Researcher: The target is acyl carrier protein from Eubacteriales: MSMEKQFKELVSQYCQVSPDNLKGDSRFREDLDFSSLDFMSFLGELEDEFDIELQQERIVNIRTIDEALSMIQDLQEAS

The starting nanobody, numbered sequentially along its chain, is: EVQLVESGGGVVQPGGSLRLSCAASGSSYLLVIMYWYRQAAGIERELIATIDIFEDTNYVDSVKGRFTISRDNSENTMYLQMNSLRAEDTGLYYCAAKTLYRGIESEYWGQGTLVTVSS

Co-folded model of the target and the binder:
Amino acid sequence: MSMEKQFKELVSQYCQVSPDNLKGDSRFREDLDFSSLDFMSFLGELEDEFDIELQQERIVNIRTIDEALSMIQDLQEAS
Amino acid sequence: EVQLVESGGGVVQPGGSLRLSCAASGSSYLLVIMYWYRQAAGIERELIATIDIFEDTNYVDSVKGRFTISRDNSENTMYLQMNSLRAEDTGLYYCAAKTLYRGIESEYWGQGTLVTVSS
Repeated sequence: MSMEKQFKELVSQYCQVSPDNLKGDSRFREDLDFSSLDFMSFLGELEDEFDIELQQERIVNIRTIDEALSMIQDLQEAS
Repeated sequence: EVQLVESGGGVVQPGGSLRLSCAASGSSYLLVIMYWYRQAAGIERELIATIDIFEDTNYVDSVKGRFTISRDNSENTMYLQMNSLRAEDTGLYYCAAKTLYRGIESEYWGQGTLVTVSS
């Protein structure tokens, strides 16, 4: 399963949008209606699923699916 | 371990202003949600404002329009601008934060800073 598909399946567990309907420009807060608690839970699962350590300076600059995917790729390639 | 330190409290007359700061320090961590609470004598601690990683804010009705929460993610600092202060705003003001570190959620509290509104 591609990283993008795996990521989108994880995102869909927290919102009312199926993985196939998640767009790269979908915004976590405004389009997917993530609460801050849901987002916090999602971040924890993201770290476990992708074996990465999230950094505050990166996460505060992401708002969309594509931005999050870019962040994950950068963190995995820097491992 | 995250440490939260509040500052900016003091004595002010009704109608005055104060700006509270909450500086966070510690090892690697993510500050996902930050909060301001207050506690007046004889009353339970009250959540008054929140700001999350999306910079969405929430306020209780008693402070809406008078207080503004903000955060500076580059400095890991949160602020509370308090305007049009009233006697009922007197109390001990705490900051709190929920963090994410290596998949572990934790909650941290500051020691509080005293705000006294009196003529």

Modeller: The structures and binding outcomes here are all predictions, with no measurements behind them.

Researcher: Is the F54N plus E105Y variant affinity-enhancing, affinity-reducing or neutral?

Modeller: Affinity-reducing, as predicted. In the parent, CDR2's Phe54 rests against target Phe28, Arg29 and Phe39, and CDR3's Glu105 against target Met40. The variant has no reliable pose, and neither change can be blamed alone.

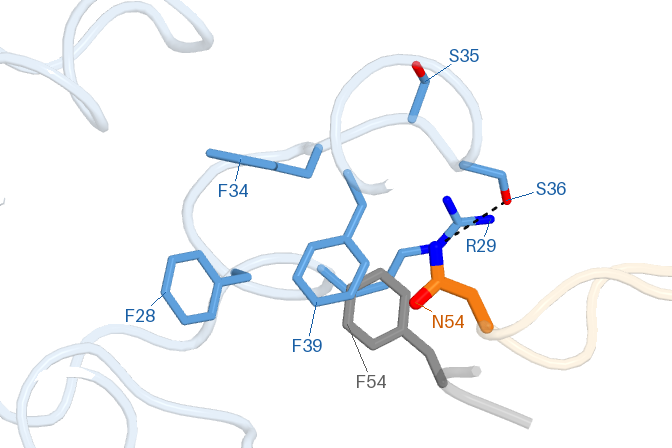
F54N beside target Phe28, Arg29 and Phe39, with the old side chain gray, the new orange and target residues blue. Throughout, dashed lines are the polar contacts of just the one model drawn; the discussion ignores those that don't recur across predictions.

Researcher: Would dropping I53L mean missing a better binder?

Modeller: No, predicted binding is about the same. Leucine keeps this CDR2 position's contact with target Phe39 but loses Ile59, while binder Asp52 gains a hydrogen bond to target Ser36. The parent stays.

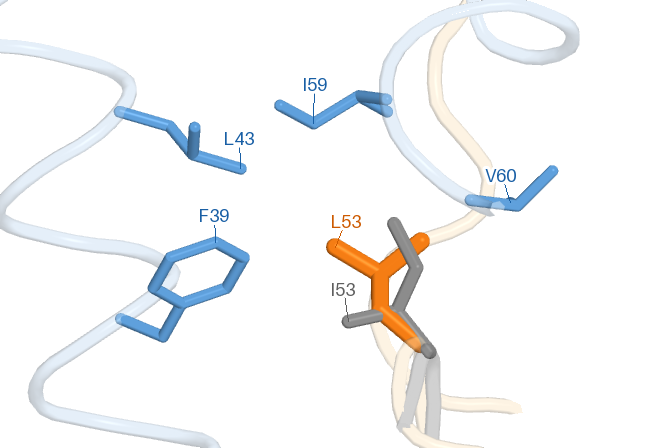
I53L beside target Phe39 and Ile59.

Researcher: Do I33F and F54K together strengthen binding?

Modeller: No, predicted binding weakens, and the variant cannot be placed confidently. The parent's Ile33 only grazes target Ser36. Putting a charge where binder Phe54 meets two target phenylalanines may be costly, though the changes aren't separated.

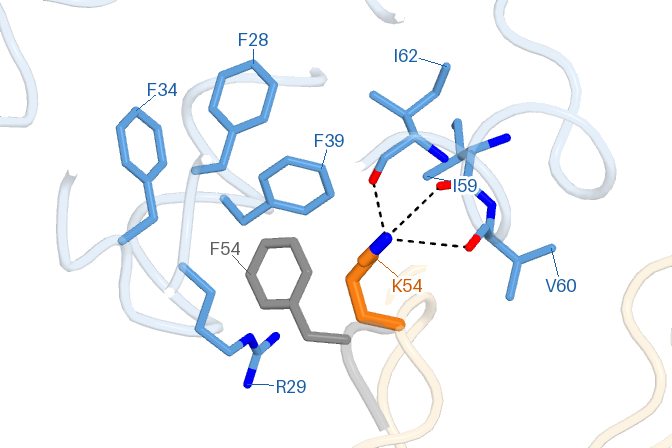
F54K beside target Phe28, Arg29 and Phe39.

Researcher: Could L31I weaken the interaction?

Modeller: Unlikely; it is expected to stay similar. This CDR1 residue stops packing against target Gln56 but still hydrogen-bonds to it through the backbone, which either residue can supply.

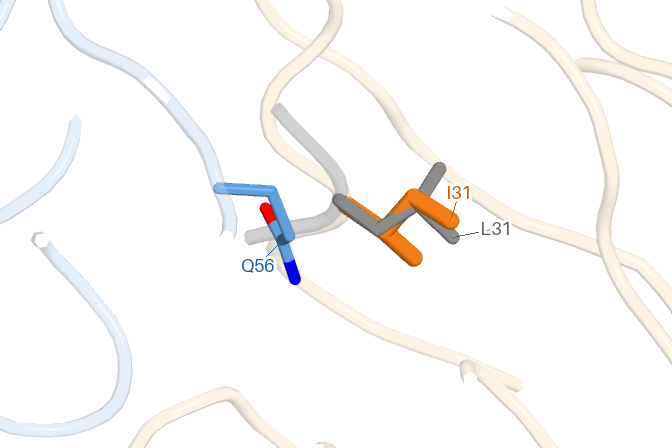
L31I beside target Gln56.

Researcher: Suppose I33R and L100F are present. Is the binder poorer?

Modeller: No, it is predicted to be about as good, in a shifted pose. Binder Arg33 finds no lasting contact, and residue 100 trades target Leu43 and Gly44 for Met40. Binder Lys98 and Glu105 lose that methionine and Ile53 loses target Ile59, while Asp52 gains a hydrogen bond to target Ser36. Neither change is kept.

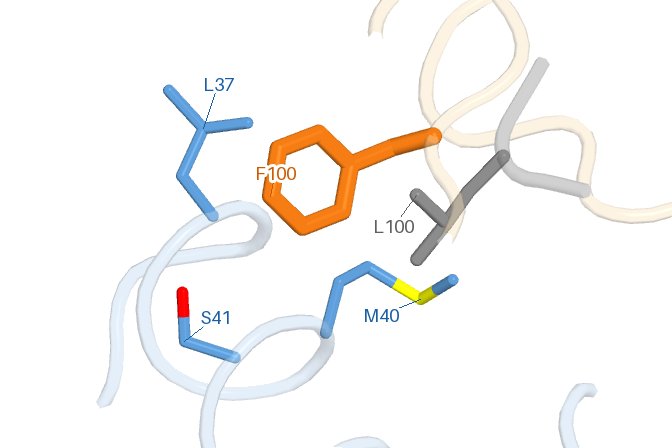
L100F near target Met40, with the old binder laid onto the new pose.

Researcher: How would you classify L30I?

Modeller: As affinity-enhancing in the prediction, so it becomes the parent. CDR1's Leu30 touches target Leu54, Gln55, Gln56 and Ile59; isoleucine keeps only Ile59, while binder Val32 gains target Ser36. Branching nearer the backbone may seat the loop better, but the contacts alone don't explain the gain.

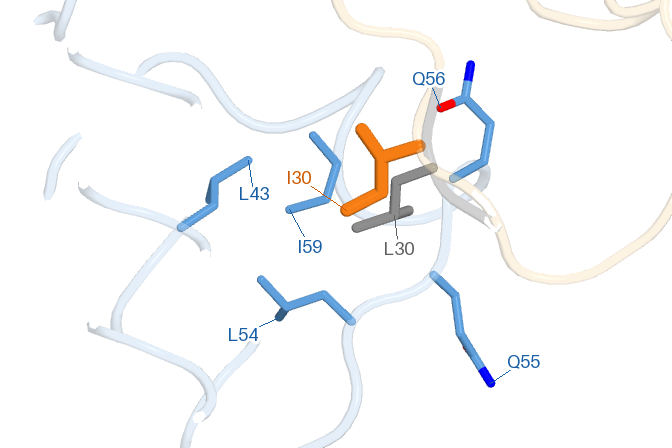
L30I beside target Leu54, Gln55, Gln56 and Ile59.

Researcher: If I leave out F54L, do I miss a better binder?

Modeller: No, predicted binding declines. Leucine retains target Arg29 and Phe39 but loses Phe34, Ser35 and Ser36, suggesting that the broad ring fills this site better. Binder Val32 and Leu100 also lose target Ser36 and Met40, respectively. New contacts from binder Ile30 and Asp52 apparently don't compensate.

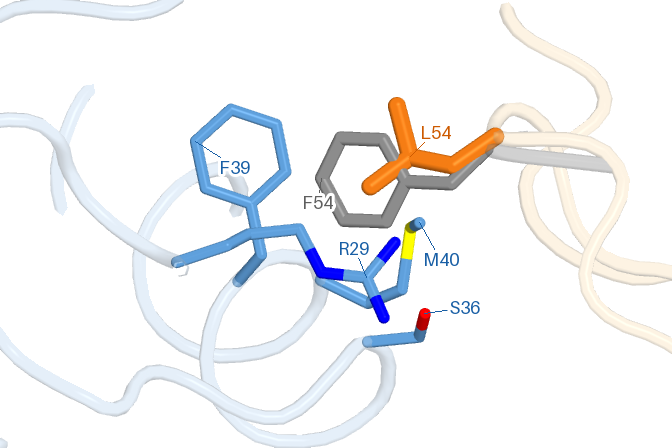
F54L near target Arg29 and Phe39, with the old binder laid onto the new pose.

Researcher: Does V32K strengthen binding?

Modeller: No, modelled binding gets weaker. Valine lies against target Ser36 and Met40; lysine keeps only Met40, whose nonpolar side chain probably suits a charge poorly. Binder Arg102 also loses its salt bridge to target Glu53, although binder Ser28, Asp52 and Ile53 gain contacts.

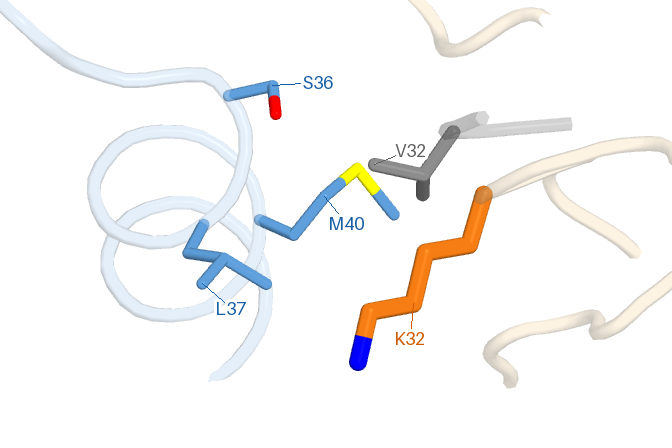
V32K beside target Ser36 and Met40.

Researcher: Could R102K weaken the interaction?

Modeller: Unlikely; predicted affinity stays similar. CDR3 loses its salt bridge to target Glu53, but binder Ser28 now hydrogen-bonds to that glutamate and Ile30 reaches target Gln55, perhaps offsetting the loss.

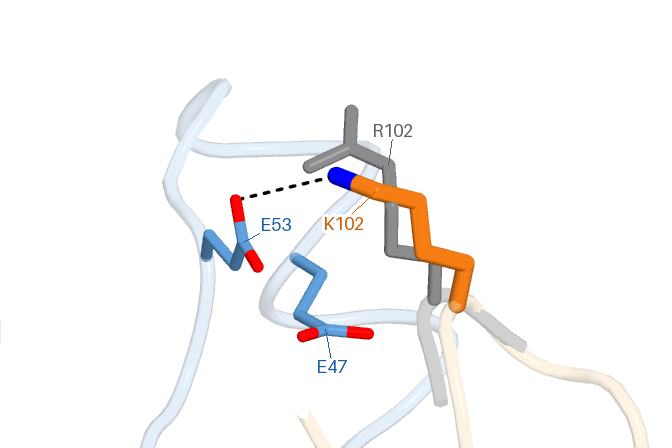
R102K beside target Glu47 and Glu53.

Researcher: Suppose the binder carries D56Q. Does it bind more poorly?

Modeller: No, about as well, by prediction. The salt bridge to target Arg29 gives way to packing against the same arginine, so the charge seems dispensable. The parent still carries only L30I.

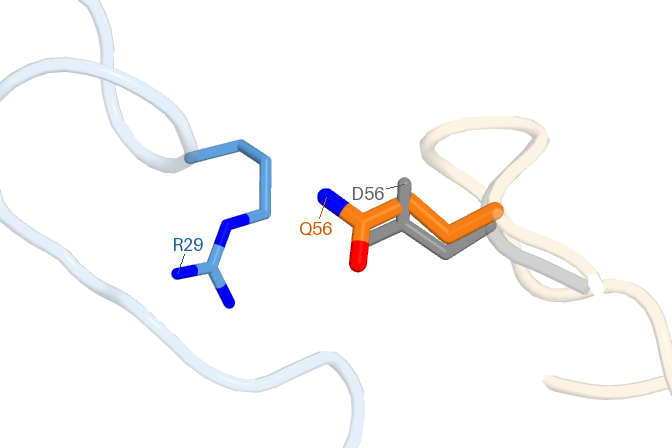
D56Q beside target Arg29.

Researcher: Is Y29H with G103S enhancing, reducing or neutral?

Modeller: Predicted to enhance affinity, and both carry forward. Binder residue 29 only brushes target Gln56 either way. Gly103 in CDR3 hardly reaches target Glu47, whereas serine packs against target Gly44 and hydrogen-bonds to its backbone, Glu47 and Asp48. Serine's own backbone also bonds to Glu47. A small hydroxyl plausibly suits this acidic helix, though G103S isn't tested alone.

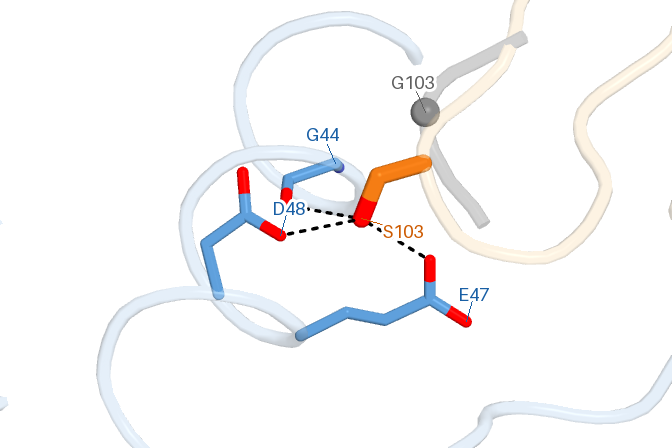
G103S beside target Gly44, Glu47 and Asp48.

Researcher: Would skipping S103N with E105Q cost me a better binder?

Modeller: No, computed binding declines. Asparagine keeps the packing against target Gly44 and the bond to Asp48, but loses the hydrogen bonds to Gly44 and Glu47. Binder residue 105 touches target Met40 either way, so those lost bonds are the likelier cause.

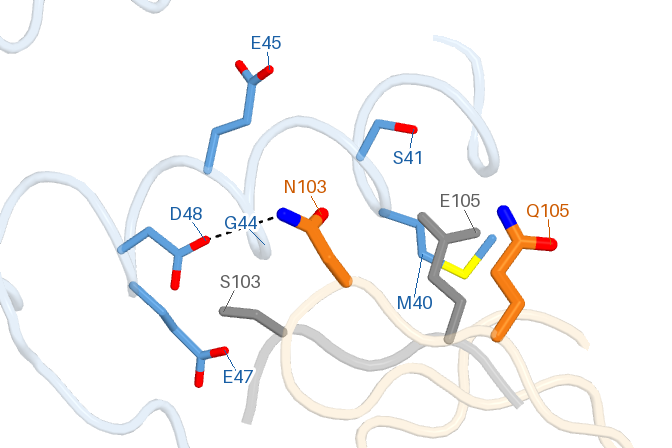
S103N and E105Q beside target Met40, Gly44, Glu47 and Asp48.

Researcher: Does I33V strengthen binding?

Modeller: No, predicted binding stays about the same. Isoleucine packs against target Ser36 and Leu37, which the shorter valine merely skims, so that packing seems to add little.

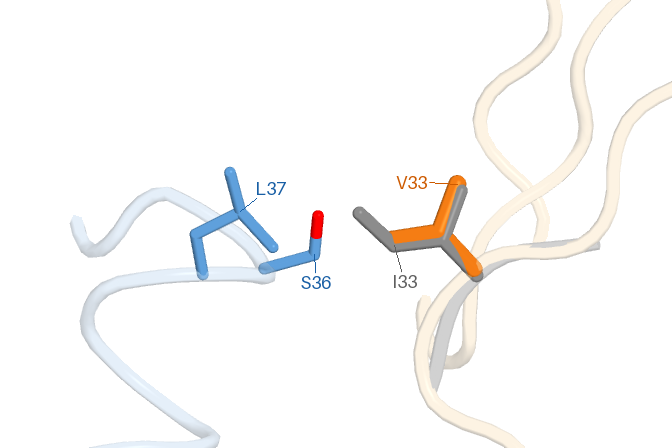
I33V beside target Ser36 and Leu37.

Researcher: Could V32I with K98L weaken the interaction?

Modeller: Unlikely; the pair is predicted to strengthen it, and joins the parent. Binder Ile32 keeps valine's contacts with target Ser36 and Met40. In CDR3, Lys98 only grazes target Leu37, while leucine settles against Met40; binder Leu100 loses target Gly44. More nonpolar cover around the methionine may explain the gain, but neither change can take sole credit.

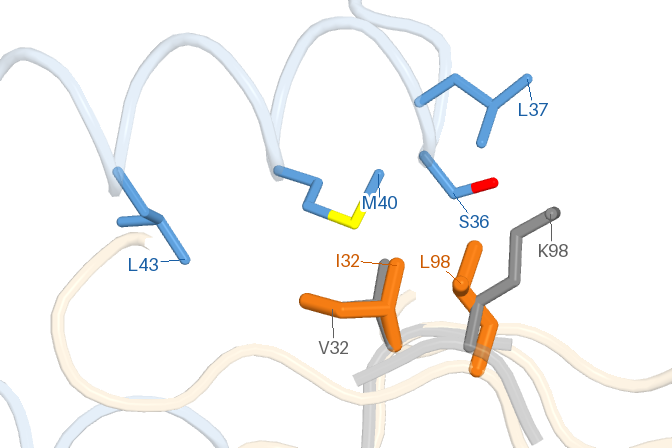
V32I and K98L beside target Ser36, Leu37 and Met40.

Researcher: Suppose T57I and I104T are added. Is the binder poorer?

Modeller: No, it is expected to be about as good. Neither position holds a steady contact with the target before or after, and the parent stays.

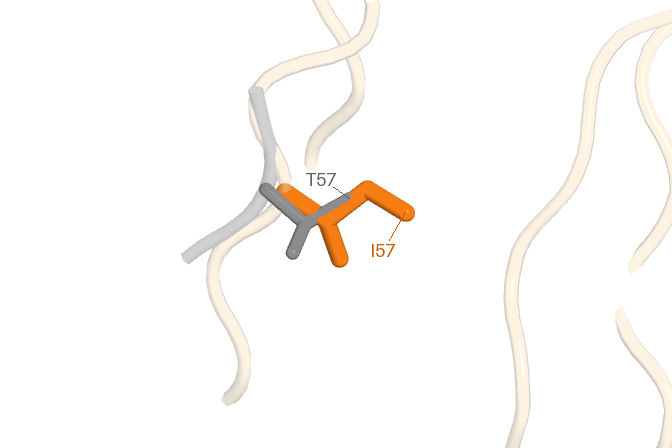
T57I, with no target residue close enough to draw.

Researcher: How does F54R with R102N classify?

Modeller: As affinity-reducing, by prediction. Arg54 still meets target Arg29 and Phe39 and bonds to the backbone of Phe34, but lacks the ring's packing against Phe34 and Ser36. Binder Asn102 loses the salt bridge to target Glu53. CDR1 contacts also rearrange, and binder Leu100 leaves target Met40. Either change could be responsible.

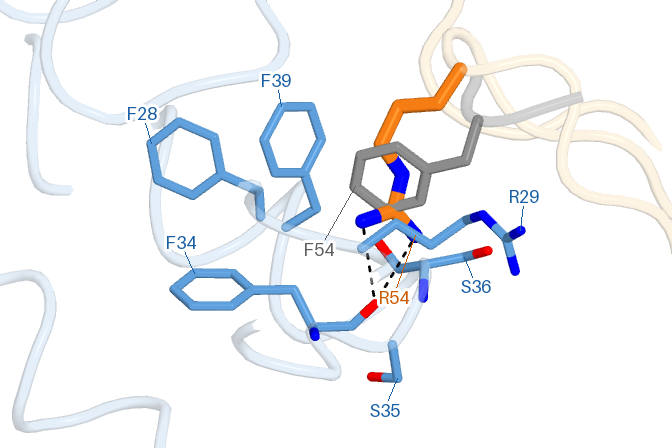
F54R beside target Arg29, Phe34, Ser36 and Phe39.

Researcher: Would dropping L31P with F54Y mean missing a better binder?

Modeller: No, predicted binding falls steeply, and no dependable pose emerges. Proline lacks a backbone NH and restricts the loop, which could break binder Leu31's hydrogen bond to target Gln56. Tyrosine adds a hydroxyl that may fit poorly near target Phe39. Both explanations are conjecture.

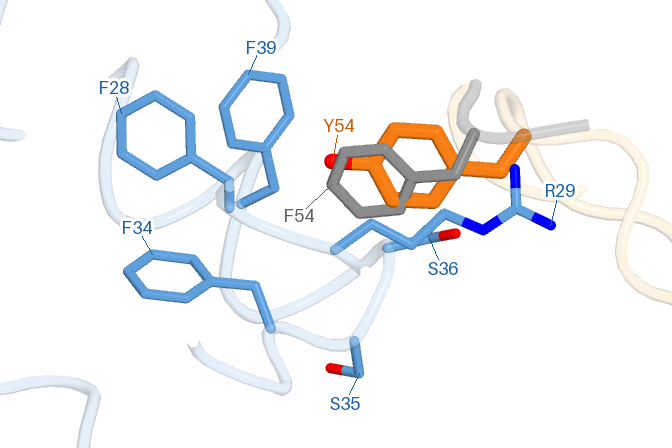
F54Y beside target Arg29, Phe34, Ser36 and Phe39.

Researcher: Do I104T and E107V strengthen binding?

Modeller: No, modelled binding stays about the same. Neither CDR3 position engages the target steadily in parent or variant, and neither change is kept.

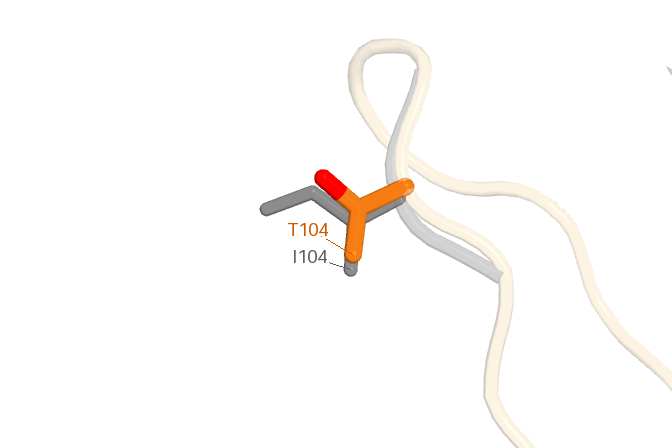
I104T, with no target residue close enough to draw.

Researcher: Which design is best overall?

Modeller: The one carrying Y29H, L30I, V32I, K98L and G103S. It is predicted to bind far better than the start, with a confidently modelled interface: EVQLVESGGGVVQPGGSLRLSCAASGSSHILIIMYWYRQAAGIERELIATIDIFEDTNYVDSVKGRFTISRDNSENTMYLQMNSLRAEDTGLYYCAALTLYRSIESEYWGQGTLVTVSS

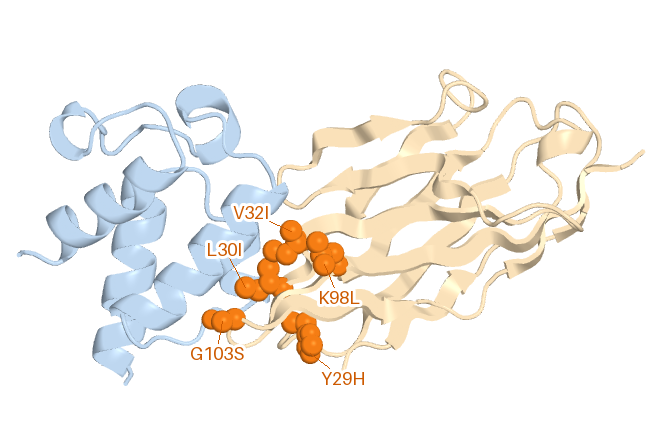
The final complex, with the target pale blue, the binder pale orange and side chains that differ from the start as orange spheres.

Researcher: What does this target want from a binder?

Modeller: The predictions favor nonpolar packing with well-placed hydrogen bonds alongside. Binder Phe54 covers target Arg29, Phe34, Ser36 and Phe39; binder Ile30 meets target Leu54 and Ile59; and binder Ile32, Leu98 and Leu100 gather around target Met40. A small hydrogen-bonding serine at binder position 103 appears to suit target Gly44 and Glu47, while the backbone at binder position 31 holds target Gln56.

They disfavor leucine at binder position 54, where every other replacement tried also fares worse in its pairing, and lysine at 32. Proline at 31 and asparagine at 102 or 103 are suspect, though seen only with other changes. The salt bridges from binder positions 56 and 102 each look replaceable when other contacts form, and changes away from the interface offer no predicted gain.